Interface edits in an antibody Fv directed at a bacterial acetyltransferase

The target was bacterial [ribosomal protein bS18]-alanine N-acetyltransferase.

Target sequence: MTNQFKFSDLAEADLADISELESKCFADPWPAKAFEDEINNELSRSILIRTKEGELVAYCIFWIVGPEAHLLSIAVSPAHRRLGIAKMLMLKMFEMAILELAEYVVLEVRKSNEAAKTLYRILGFQTIGFRRRYYQNGEDAEVMVLQIA

Starting Fv, numbered sequentially along each chain: VH: EVQLQESGPSLVKPSQTLSLTCSVTGDSFLFKFISWIRKFPGNKLEYMGYIDYDGDTDYHPSLKSRISITRDTSKNQHYLQLSSVTTEDTATYYCANGGFQYWGEGTLVTVSA VL: DIVLTQSPATLSVTPGDSVSLSCRASQSVGDDLHWYQQKSHESPRLLIKYASILASGIPSRFSGSGSGTDFTLSINSVETEDFGMYFCQQDYDSNRTFGGGTKLEIK

Predicted complex (target, then binder):
Amino acid sequence: MTNQFKFSDLAEADLADISELESKCFADPWPAKAFEDEINNELSRSILIRTKEGELVAYCIFWIVGPEAHLLSIAVSPAHRRLGIAKMLMLKMFEMAILELAEYVVLEVRKSNEAAKTLYRILGFQTIGFRRRYYQNGEDAEVMVLQIA
Amino acid sequence: EVQLQESGPSLVKPSQTLSLTCSVTGDSFLFKFISWIRKFPGNKLEYMGYIDYDGDTDYHPSLKSRISITRDTSKNQHYLQLSSVTTEDTATYYCANGGFQYWGEGTLVTVSA
Amino acid sequence: DIVLTQSPATLSVTPGDSVSLSCRASQSVGDDLHWYQQKSHESPRLLIKYASILASGIPSRFSGSGSGTDFTLSINSVETEDFGMYFCQQDYDSNRTFGGGTKLEIK
């Protein structure tokens, strides 16, 4: 077994699985329509990770606009939250963004999400600012950036 | 290399608007995230606000009614306006990137009648 | 508002001494605490990010520790170029507050 996982883009057939995983990972999950809109969006890129048996393990959705890659959503299945899957997904996203001539990645993260912030700091992201009351529960978003090129 | 340089008047009268420019040399994309910080006499530093990559701003609440941060991406310039100044606004004003890693040289602004 | 209290206000030392500077937050800031140096007539310079990560180009005699409310900047064997002001700054909330500073001066 030289590769335990399959990588693919988001397609219509994935919408049920990705919506289910999103709701397991987040208190304010994206509706299925939001993922569907990303399929039709020329700026949007996606990476899905499945087992060879077809189980959705992880995904990310990002936009590329000129030199900017904006990470919109990333999730790893609770059952597969082993160290390394989120990092592997992010490194793959960086590779795709670099090939498309992006120079930096920007993201928003909940102020309280210490696990995600720790991962992003390890990857070299740095805090650049805040969006006040960004999330539905009134929580601020921390804005982080990484130079990739 | 990235460089930041503040410019504008060194003397402003009370009740006027303080206007400063931050000029960026180097890669313009790195500087879509500019913050303004000031240092008062007595070495107190205060974050004032920032403008992000899509043009949204965040302002310190104590300044929100008086501050405006804008930019001209074609000139690689960012602008600070602070209205209705008093002598308490006398400070050295810095621009920096959003992570405060790169700072300009600073410009002293004195507010005096 | 989060208040950062730095102590001592002034620290007088001889080159070669090892020193520690304290920053205490009025509430937990997790690891979102950064340290800056500012020498006379210079702009601030980032030393330590996220409590303990040495910034690029900073000598290894600088180190940071702490989490939550209590943070320490340490300088092992102070050099003559290290004299100046030291500030902590928090990025836990959007006010991005600075401490009042510690002056490191020659004895």
């Amino acid at each position: 077994m030289t590769n335990q996982f399959k990588f693919s883009d988001l397609a219509e057939a994935d919408l049920a699985d990705i919506s289910e995983l999103e709701s397991k990972c987040f208190a304010d999950p994206w509706p299925a329509k939001a993922f569907e809109d990303e399929i039709n969006n020329e700026l949007s890129r996606s990476i899905l990770i499945r087992t060879k048996e077809g189980e959705l393990v992880a995904y990310c959705i990002f936009w590329i606009v000129g030199p900017e890659a904006h990470l919109l959503s990333i999730a790893v299945s609770p059952a597969h939250r082993r160290l390394g899957i989120a990092k592997m997904l992010m490194l793959k996203m960086f590779e795709m963004a670099i090939l498309e001539l992006a120079e930096y990645v920007v993201l928003e993260v909940r102020k309280s999400n210490e696990a995600a912030k720790t991962l992003y700091r390890i990857l070299g992201f740095q805090t650049i600012g805040f969006r006040r009351r960004y999330y539905q529960n009134g929580e601020d978003a921390e804005v982080m950036v990484l130079q990739i090129a | 290399e990235v460089q930041l340089q503040e410019s504008g008047p060194s003397l402003v009268k009370p009740s006027q608007t303080l206007s400063l420019t931050c000029s960026v040399t180097g890669d313009s994309f790195l500087f879509k995230f500019i913050s303004w910080i000031r240092k008062f006499p007595g070495n107190k530093l205060e974050y004032m606000g920032y403008i992000d990559y899509d043009g949204d701003t965040d302002y310190h609440p104590s300044l929100k009614s008086r501050i405006s941060i804008t930019r001209d991406t074609s000139k690689n310039q960012h602008y600070l306006q602070l209205s209705s100044v008093t002598t308490e606004d006398t400070a050295t004003y810095y621009c920096a990137n959003g992570g405060f890693q790169y700072w300009g040289e600073g410009t002293l602004v004195t507010v005096s009648a | 508002d989060i208040v950062l209290t730095q102590s001592p206000a002034t620290l007088s030392v001889t080159p070669g001494d090892s020193v520690s500077l304290s920053c205490r937050a009025s509430q937990s800031v997790g690891d979102d605490l950064h340290w800056y140096q500012q020498k006379s007539h210079e702009s601030p310079r980032l030393l330590i990010k996220y409590a303990s990560i040495l910034a690029s180009g900073i000598p290894s005699r600088f180190s940071g520790s702490g989490s939550g409310t209590d943070f320490t900047l340490s300088i092992n064997s102070v050099e003559t170029e290290d004299f100046g002001m030291y500030f902590c700054q928090q990025d836990y909330d959007s006010n991005r507050t600075f401490g009042g500073g510690t002056k490191l001066e020659i004895k």

All structures and binding outcomes were estimated by computation, and none was measured.

(1) The first mutant had threonine in place of both heavy-chain Leu30, which had no steady contact, and heavy-chain Tyr50, which lay against target Gly129. Predicted binding was preserved, and the starting design remained the running best. Heavy-chain Thr30 made no lasting contact and Thr50 only grazed target Ile128, suggesting that neither larger side chain was essential in this pose.

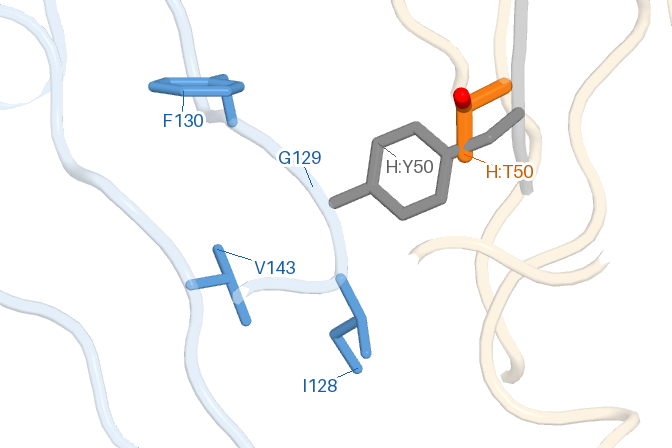
Threonine (orange) in place of heavy-chain Tyr50 (gray), with target Ile128, Gly129 and Phe130 (blue). In every panel, a dashed line is a polar contact in that particular model; the text goes by what most predictions agree on, which may be fewer bonds.

(2) Lysine was put in place of heavy-chain Tyr59, whose backbone hydrogen-bonded to target Arg132. The edit produced unaltered predicted binding and was not kept. The lysine scarcely reached that arginine, so the bond probably contributed little.

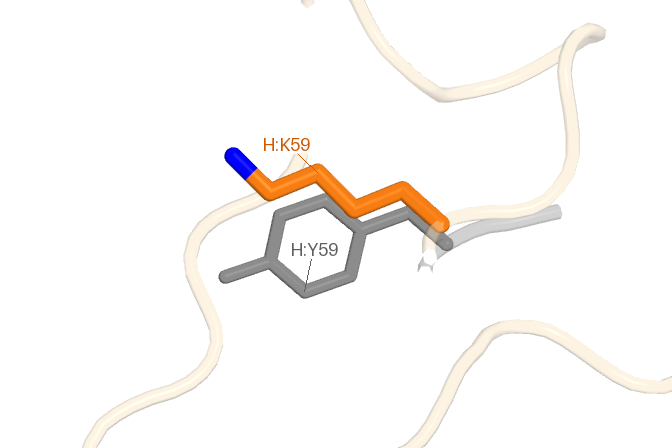
Lysine in place of heavy-chain Tyr59, with no target residue near enough to draw.

(3) This mutant had glutamine in place of heavy-chain Asp58, a salt-bridge partner of target Arg132, and arginine in place of light-chain Tyr50, which touched target Arg121 and hydrogen-bonded to Thr127. Modelled binding after these edits was weaker, and both were dropped. The glutamine met target Arg132 without pairing charges, while the new arginine sat against target Arg121. Lost attraction, added repulsion or both could have been responsible.

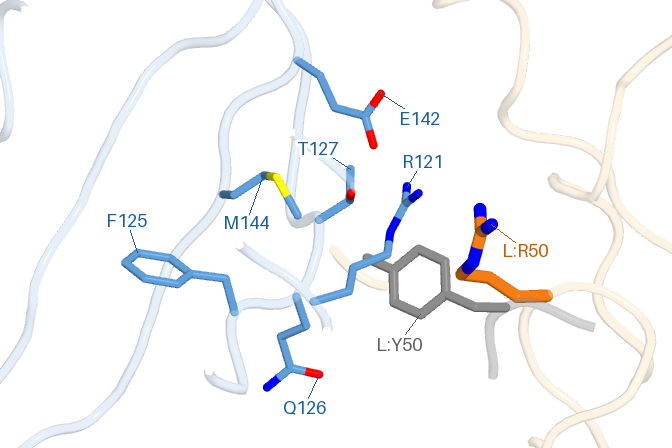
Arginine in place of light-chain Tyr50, with target Arg121, Gln126 and Thr127.

(4) Isoleucine stood in place of heavy-chain Tyr53, which rested on target Glu68 and Val106, and arginine in place of heavy-chain Asp58, the partner of target Arg132. The computed verdict was destabilizing for binding, and neither edit was kept. The isoleucine only brushed target Arg131. The arginine paired with target Asp140, but heavy-chain Asp52 and Asp56 lost their salt bridges to target Arg131. The new pairing apparently could not offset the lost aromatic and ionic contacts.

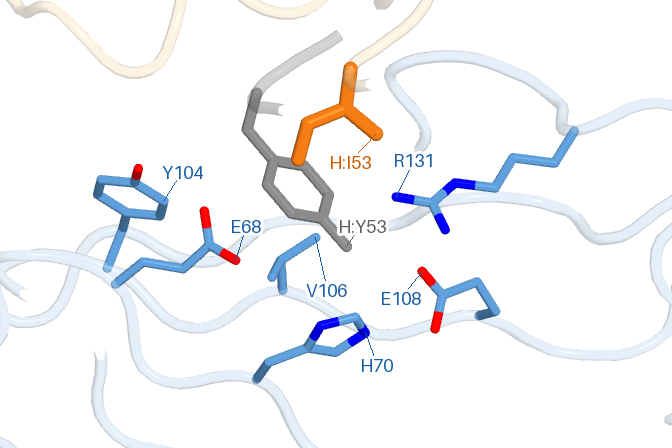
Isoleucine in place of heavy-chain Tyr53, with target Glu68, Val106 and Arg131.

(5) Tyrosine was put in place of light-chain Arg96, which hydrogen-bonded to the backbone of target Ile128 and touched Phe130. The prediction was that binding went down, so arginine stayed. Tyrosine still met target Phe130, but the backbone bond was gone, and heavy-chain Tyr59 and Pro61 lost their contacts with target Arg132. Together these losses may explain the decline.

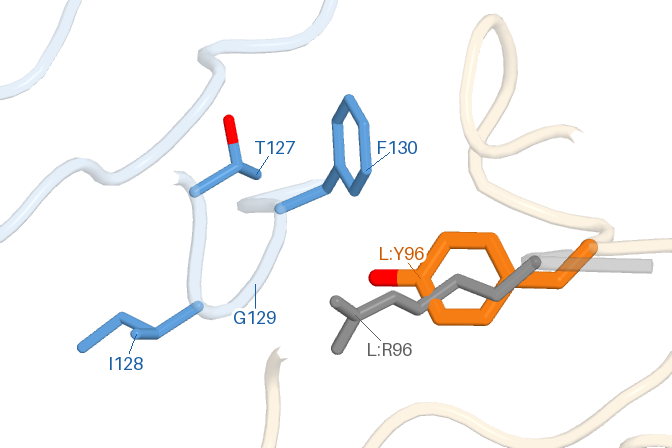
Tyrosine in place of light-chain Arg96, with target Ile128 and Phe130.

(6) This mutant had tryptophan in place of light-chain Tyr50, the neighbour of target Arg121 and Thr127. The edit left predicted affinity essentially unchanged and was not retained. Tryptophan lay against target Arg121 and Gln126 without bonding to Thr127, so those hydrogen bonds were either dispensable or offset by the broader ring.

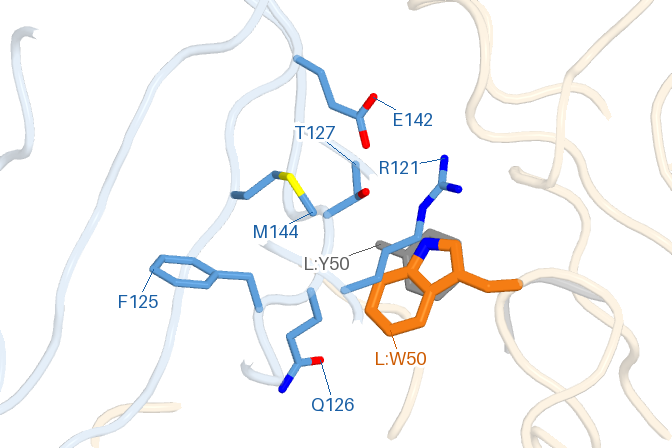
Tryptophan in place of light-chain Tyr50, with target Arg121, Gln126 and Thr127.

(7) Lysine stood in place of light-chain Arg96, which engaged target Ile128 and Phe130. Predicted binding was greatly diminished, and the edit was discarded. The complex could not be modelled with confidence, leaving no contacts to interpret. Positive charge alone seemed unable to substitute for arginine's flat guanidinium group.

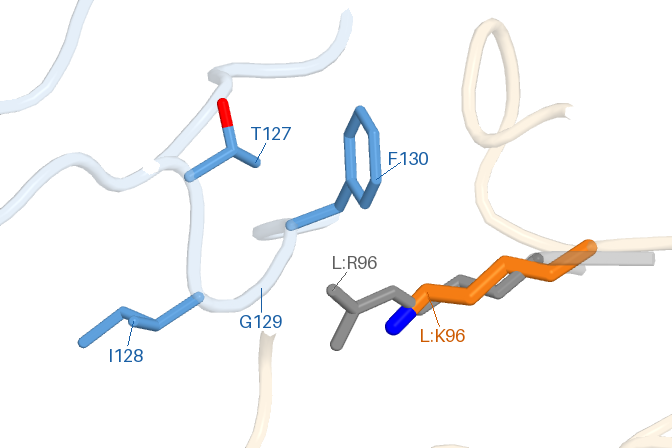
Lysine in place of light-chain Arg96, with target Ile128 and Phe130.

(8) Serine was put in place of heavy-chain Gly98, which grazed target Thr127 and Ile128. The edit produced weaker modelled binding and was dropped. Serine pressed against target Ile128, a contact that did not itself explain the decline. The loop may have needed glycine's small size or backbone freedom.

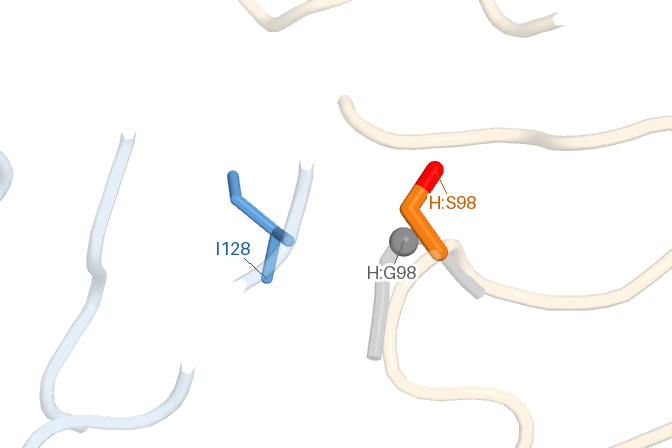
Serine in place of heavy-chain Gly98, with target Ile128.

(9) This mutant had glycine in place of heavy-chain Asp27, which lacked a steady contact, and proline in place of heavy-chain Asp54, which brushed target Arg131. Expected binding after these edits was about the same, and neither was kept. The glycine stayed unengaged and the proline only skimmed target Glu68, consistent with both positions being peripheral.

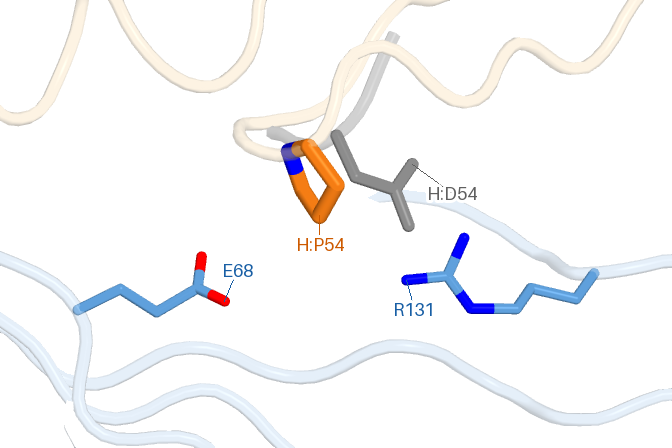
Proline in place of heavy-chain Asp54, with target Glu68 and Arg131.

(10) Lysine stood in place of heavy-chain Asp54, beside target Arg131, and arginine in place of light-chain Asp32, which formed salt bridges with target Lys117 and Arg121 but lay near Glu114 and Glu142. The computed verdict was stabilizing for binding, and this mutant became the running best. Light-chain Arg32 paired with target Glu142, light-chain Asp31 took up target Arg121, and heavy-chain Gly99 gained a backbone-to-backbone hydrogen bond with target Ile128. These gains plausibly outweighed hydrogen bonds lost elsewhere and the new like charges near target Lys117 and Arg131, although neither edit was tested alone.

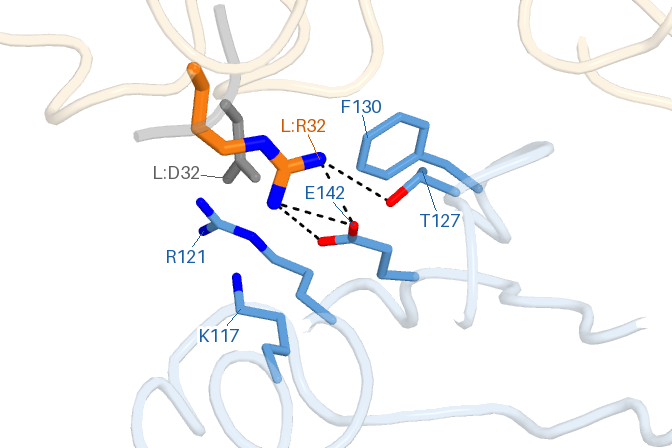
Arginine in place of light-chain Asp32, with target Lys117, Arg121 and Glu142.

(11) Valine was put in place of heavy-chain Gly99, the backbone partner of target Ile128, and lysine in place of light-chain Arg32, the partner of target Glu142. The prediction put binding below the running best, and both edits were dropped. Lysine kept the salt bridge, while valine touched target Ile128 without the backbone bond. Light-chain Tyr50 also lost its bond to target Thr127. The added packing may not have repaid these losses in this pose.

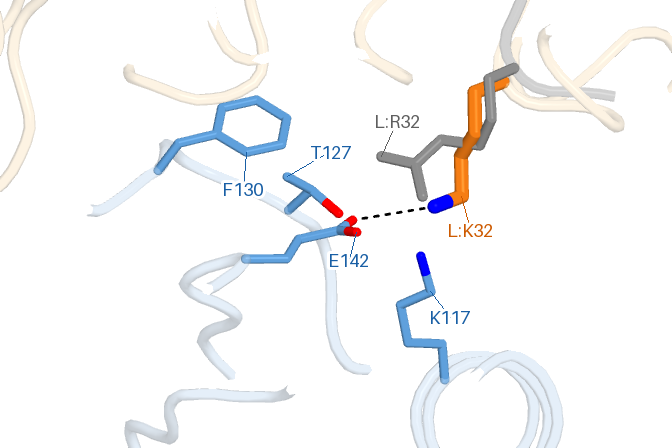
Lysine in place of light-chain Arg32, with target Lys117 and Glu142.

(12) This mutant had leucine in place of heavy-chain Phe29, which covered target Tyr104, Val106 and Val145, and glutamate in place of light-chain Asp91, which touched target Phe130. The edits lowered predicted affinity sharply and were discarded. Leucine no longer reached target Val106, glutamate stayed on target Phe130, and hydrogen bonds from heavy-chain Gly99 to target Ile128 and from light-chain Ser94 to target Asp140 disappeared. Reduced hydrophobic coverage may have contributed, but the contacts only partly explained so large a fall.

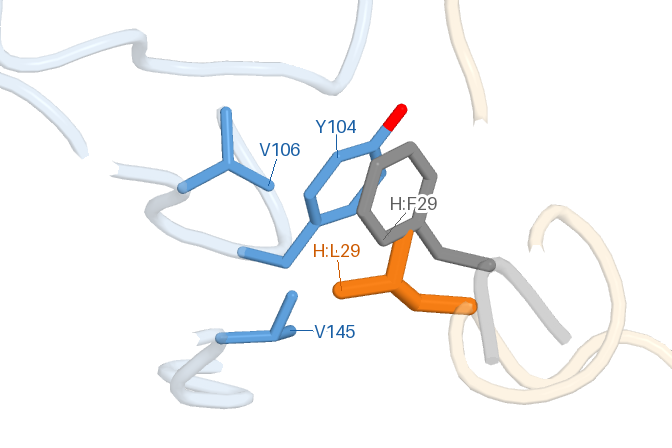
Leucine in place of heavy-chain Phe29, with target Tyr104, Val106 and Val145.

(13) The heavy chain received valine in place of Gly99, which bonded to target Ile128, and leucine in place of Phe100, which had no steady contact. The light chain received glutamate in place of Asp91 and methionine in place of Arg96, both of which had touched target Phe130. Predicted binding was enhanced, making this mutant the running best. The pose shifted, and heavy-chain Val99 lay across target Thr127, Ile128 and Phe130, while heavy-chain Leu100 remained unengaged. Light-chain Glu91 and Met96 both met target Phe130, and the glutamate added a salt bridge and a backbone hydrogen bond to target Lys111. The valine and glutamate had appeared in mutants 11 and 12, respectively, so any benefit from them probably depended on the accompanying edits and the new pose.

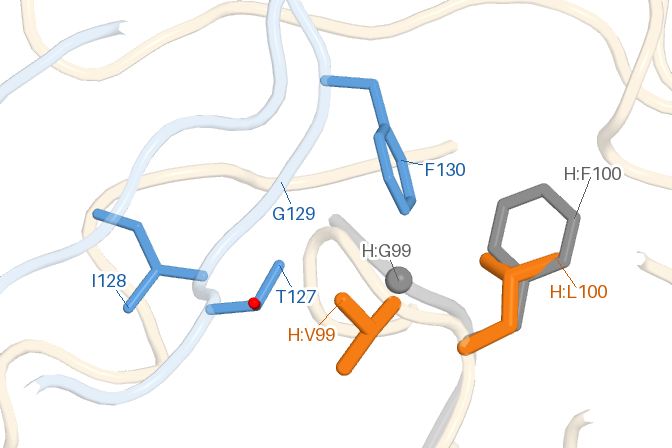
Valine and leucine in place of heavy-chain Gly99 and Phe100, with target Thr127, Ile128 and Phe130 and the old binder laid onto the new pose.

(14) Glutamate stood in place of heavy-chain Tyr50, which now lay against target Arg132 and hydrogen-bonded to the target backbone at Phe130 and Arg132. The edit produced weaker computed binding and was not kept. Glutamate formed a salt bridge with target Arg132 but lacked the backbone bonds, and heavy-chain Lys32, Phe33 and Tyr47 lost packing contacts. Tyrosine's reach seemed more useful than a charge in this pose, although threonine had been tolerated in the earlier one.

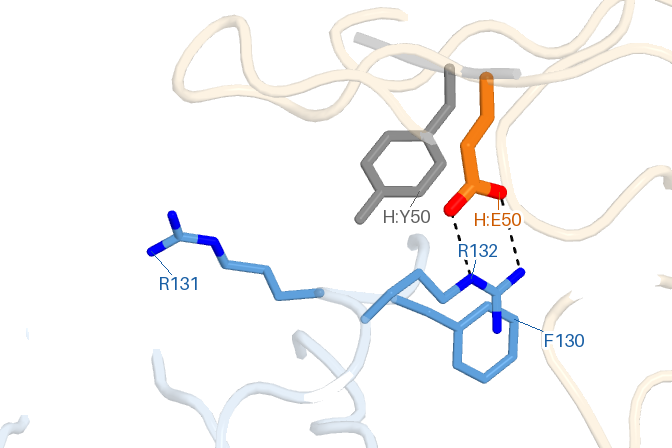
Glutamate in place of heavy-chain Tyr50, with target Phe130, Arg131 and Arg132.

(15) The heavy chain received arginine in place of Lys54, now paired with target Glu68; proline in place of Asp58, paired with target Arg132 and Arg133; and glutamate in place of Gly98, which skimmed target Ile128 through Phe130. The light chain received tryptophan in place of Arg32, which engaged target Lys111 and Glu142. Predicted binding after these edits was far weaker, and all were dropped. No reliable pose emerged. Removing salt bridges or crowding the glycine site were possible causes, but no single edit could be blamed.

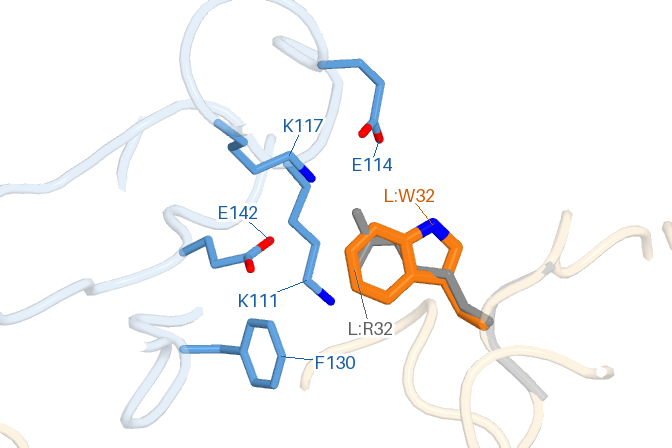
Tryptophan in place of light-chain Arg32, laid onto the earlier design's pose, with target Lys111, Lys117 and Glu142.

(16) Leucine was put in place of light-chain Asn95, which only grazed target Arg132 and Arg133. The computed verdict was stabilizing for binding, and the mutant became the running best. Leucine settled against target Arg132, which gained a salt bridge with light-chain Asp93 while losing packing against heavy-chain Tyr47 and Tyr50. The leucine probably suited the arginine's aliphatic stem and left its charged tip free to pair.

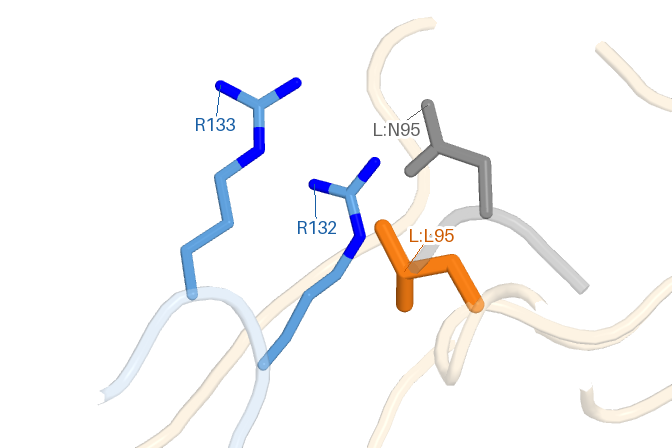
Leucine in place of light-chain Asn95, with target Arg132 and Arg133.

Mutant 16 was the overall best, with a confidently modelled interface and far better predicted binding than the start. It carried heavy-chain Lys54, Val99 and Leu100 and light-chain Arg32, Glu91, Leu95 and Met96.

Final sequence: VH: EVQLQESGPSLVKPSQTLSLTCSVTGDSFLFKFISWIRKFPGNKLEYMGYIDYKGDTDYHPSLKSRISITRDTSKNQHYLQLSSVTTEDTATYYCANGVLQYWGEGTLVTVSA VL: DIVLTQSPATLSVTPGDSVSLSCRASQSVGDRLHWYQQKSHESPRLLIKYASILASGIPSRFSGSGSGTDFTLSINSVETEDFGMYFCQQEYDSLMTFGGGTKLEIK

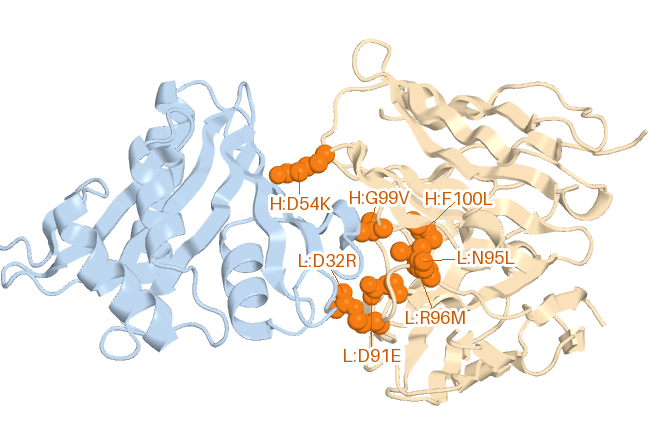
The final complex, with the target pale blue, the binder pale orange and side chains that differ from the start as orange spheres.

The predictions favored hydrophobic coverage of the target strand from Gln126 to Phe130, supplied by aromatic heavy-chain Phe29 and Phe33, compact heavy-chain Val99 and flexible light-chain Met96. Tyrosines added hydrogen bonds, from heavy-chain Tyr53 to target His70 and Glu108 and from heavy-chain Tyr50 to the backbone of target Arg132. Around this core, the models favored complementary charges: heavy-chain Asp52 and Asp56 for target Arg131, light-chain Glu91 for target Lys111, and light-chain Arg32 for target Glu142. Target Arg132 was best served by nonpolar light-chain Leu95 alongside acidic light-chain Asp93 and heavy-chain Asp58.

Single edits disfavored by the predictions were serine at heavy-chain position 98 and lysine or tyrosine at light-chain position 96 in the starting pose, and glutamate at heavy-chain position 50 in the shifted one. Replacing heavy-chain Phe29, Tyr53 or Asp58, or putting arginine at light-chain position 50, was also disfavored, though each was tested only alongside other edits.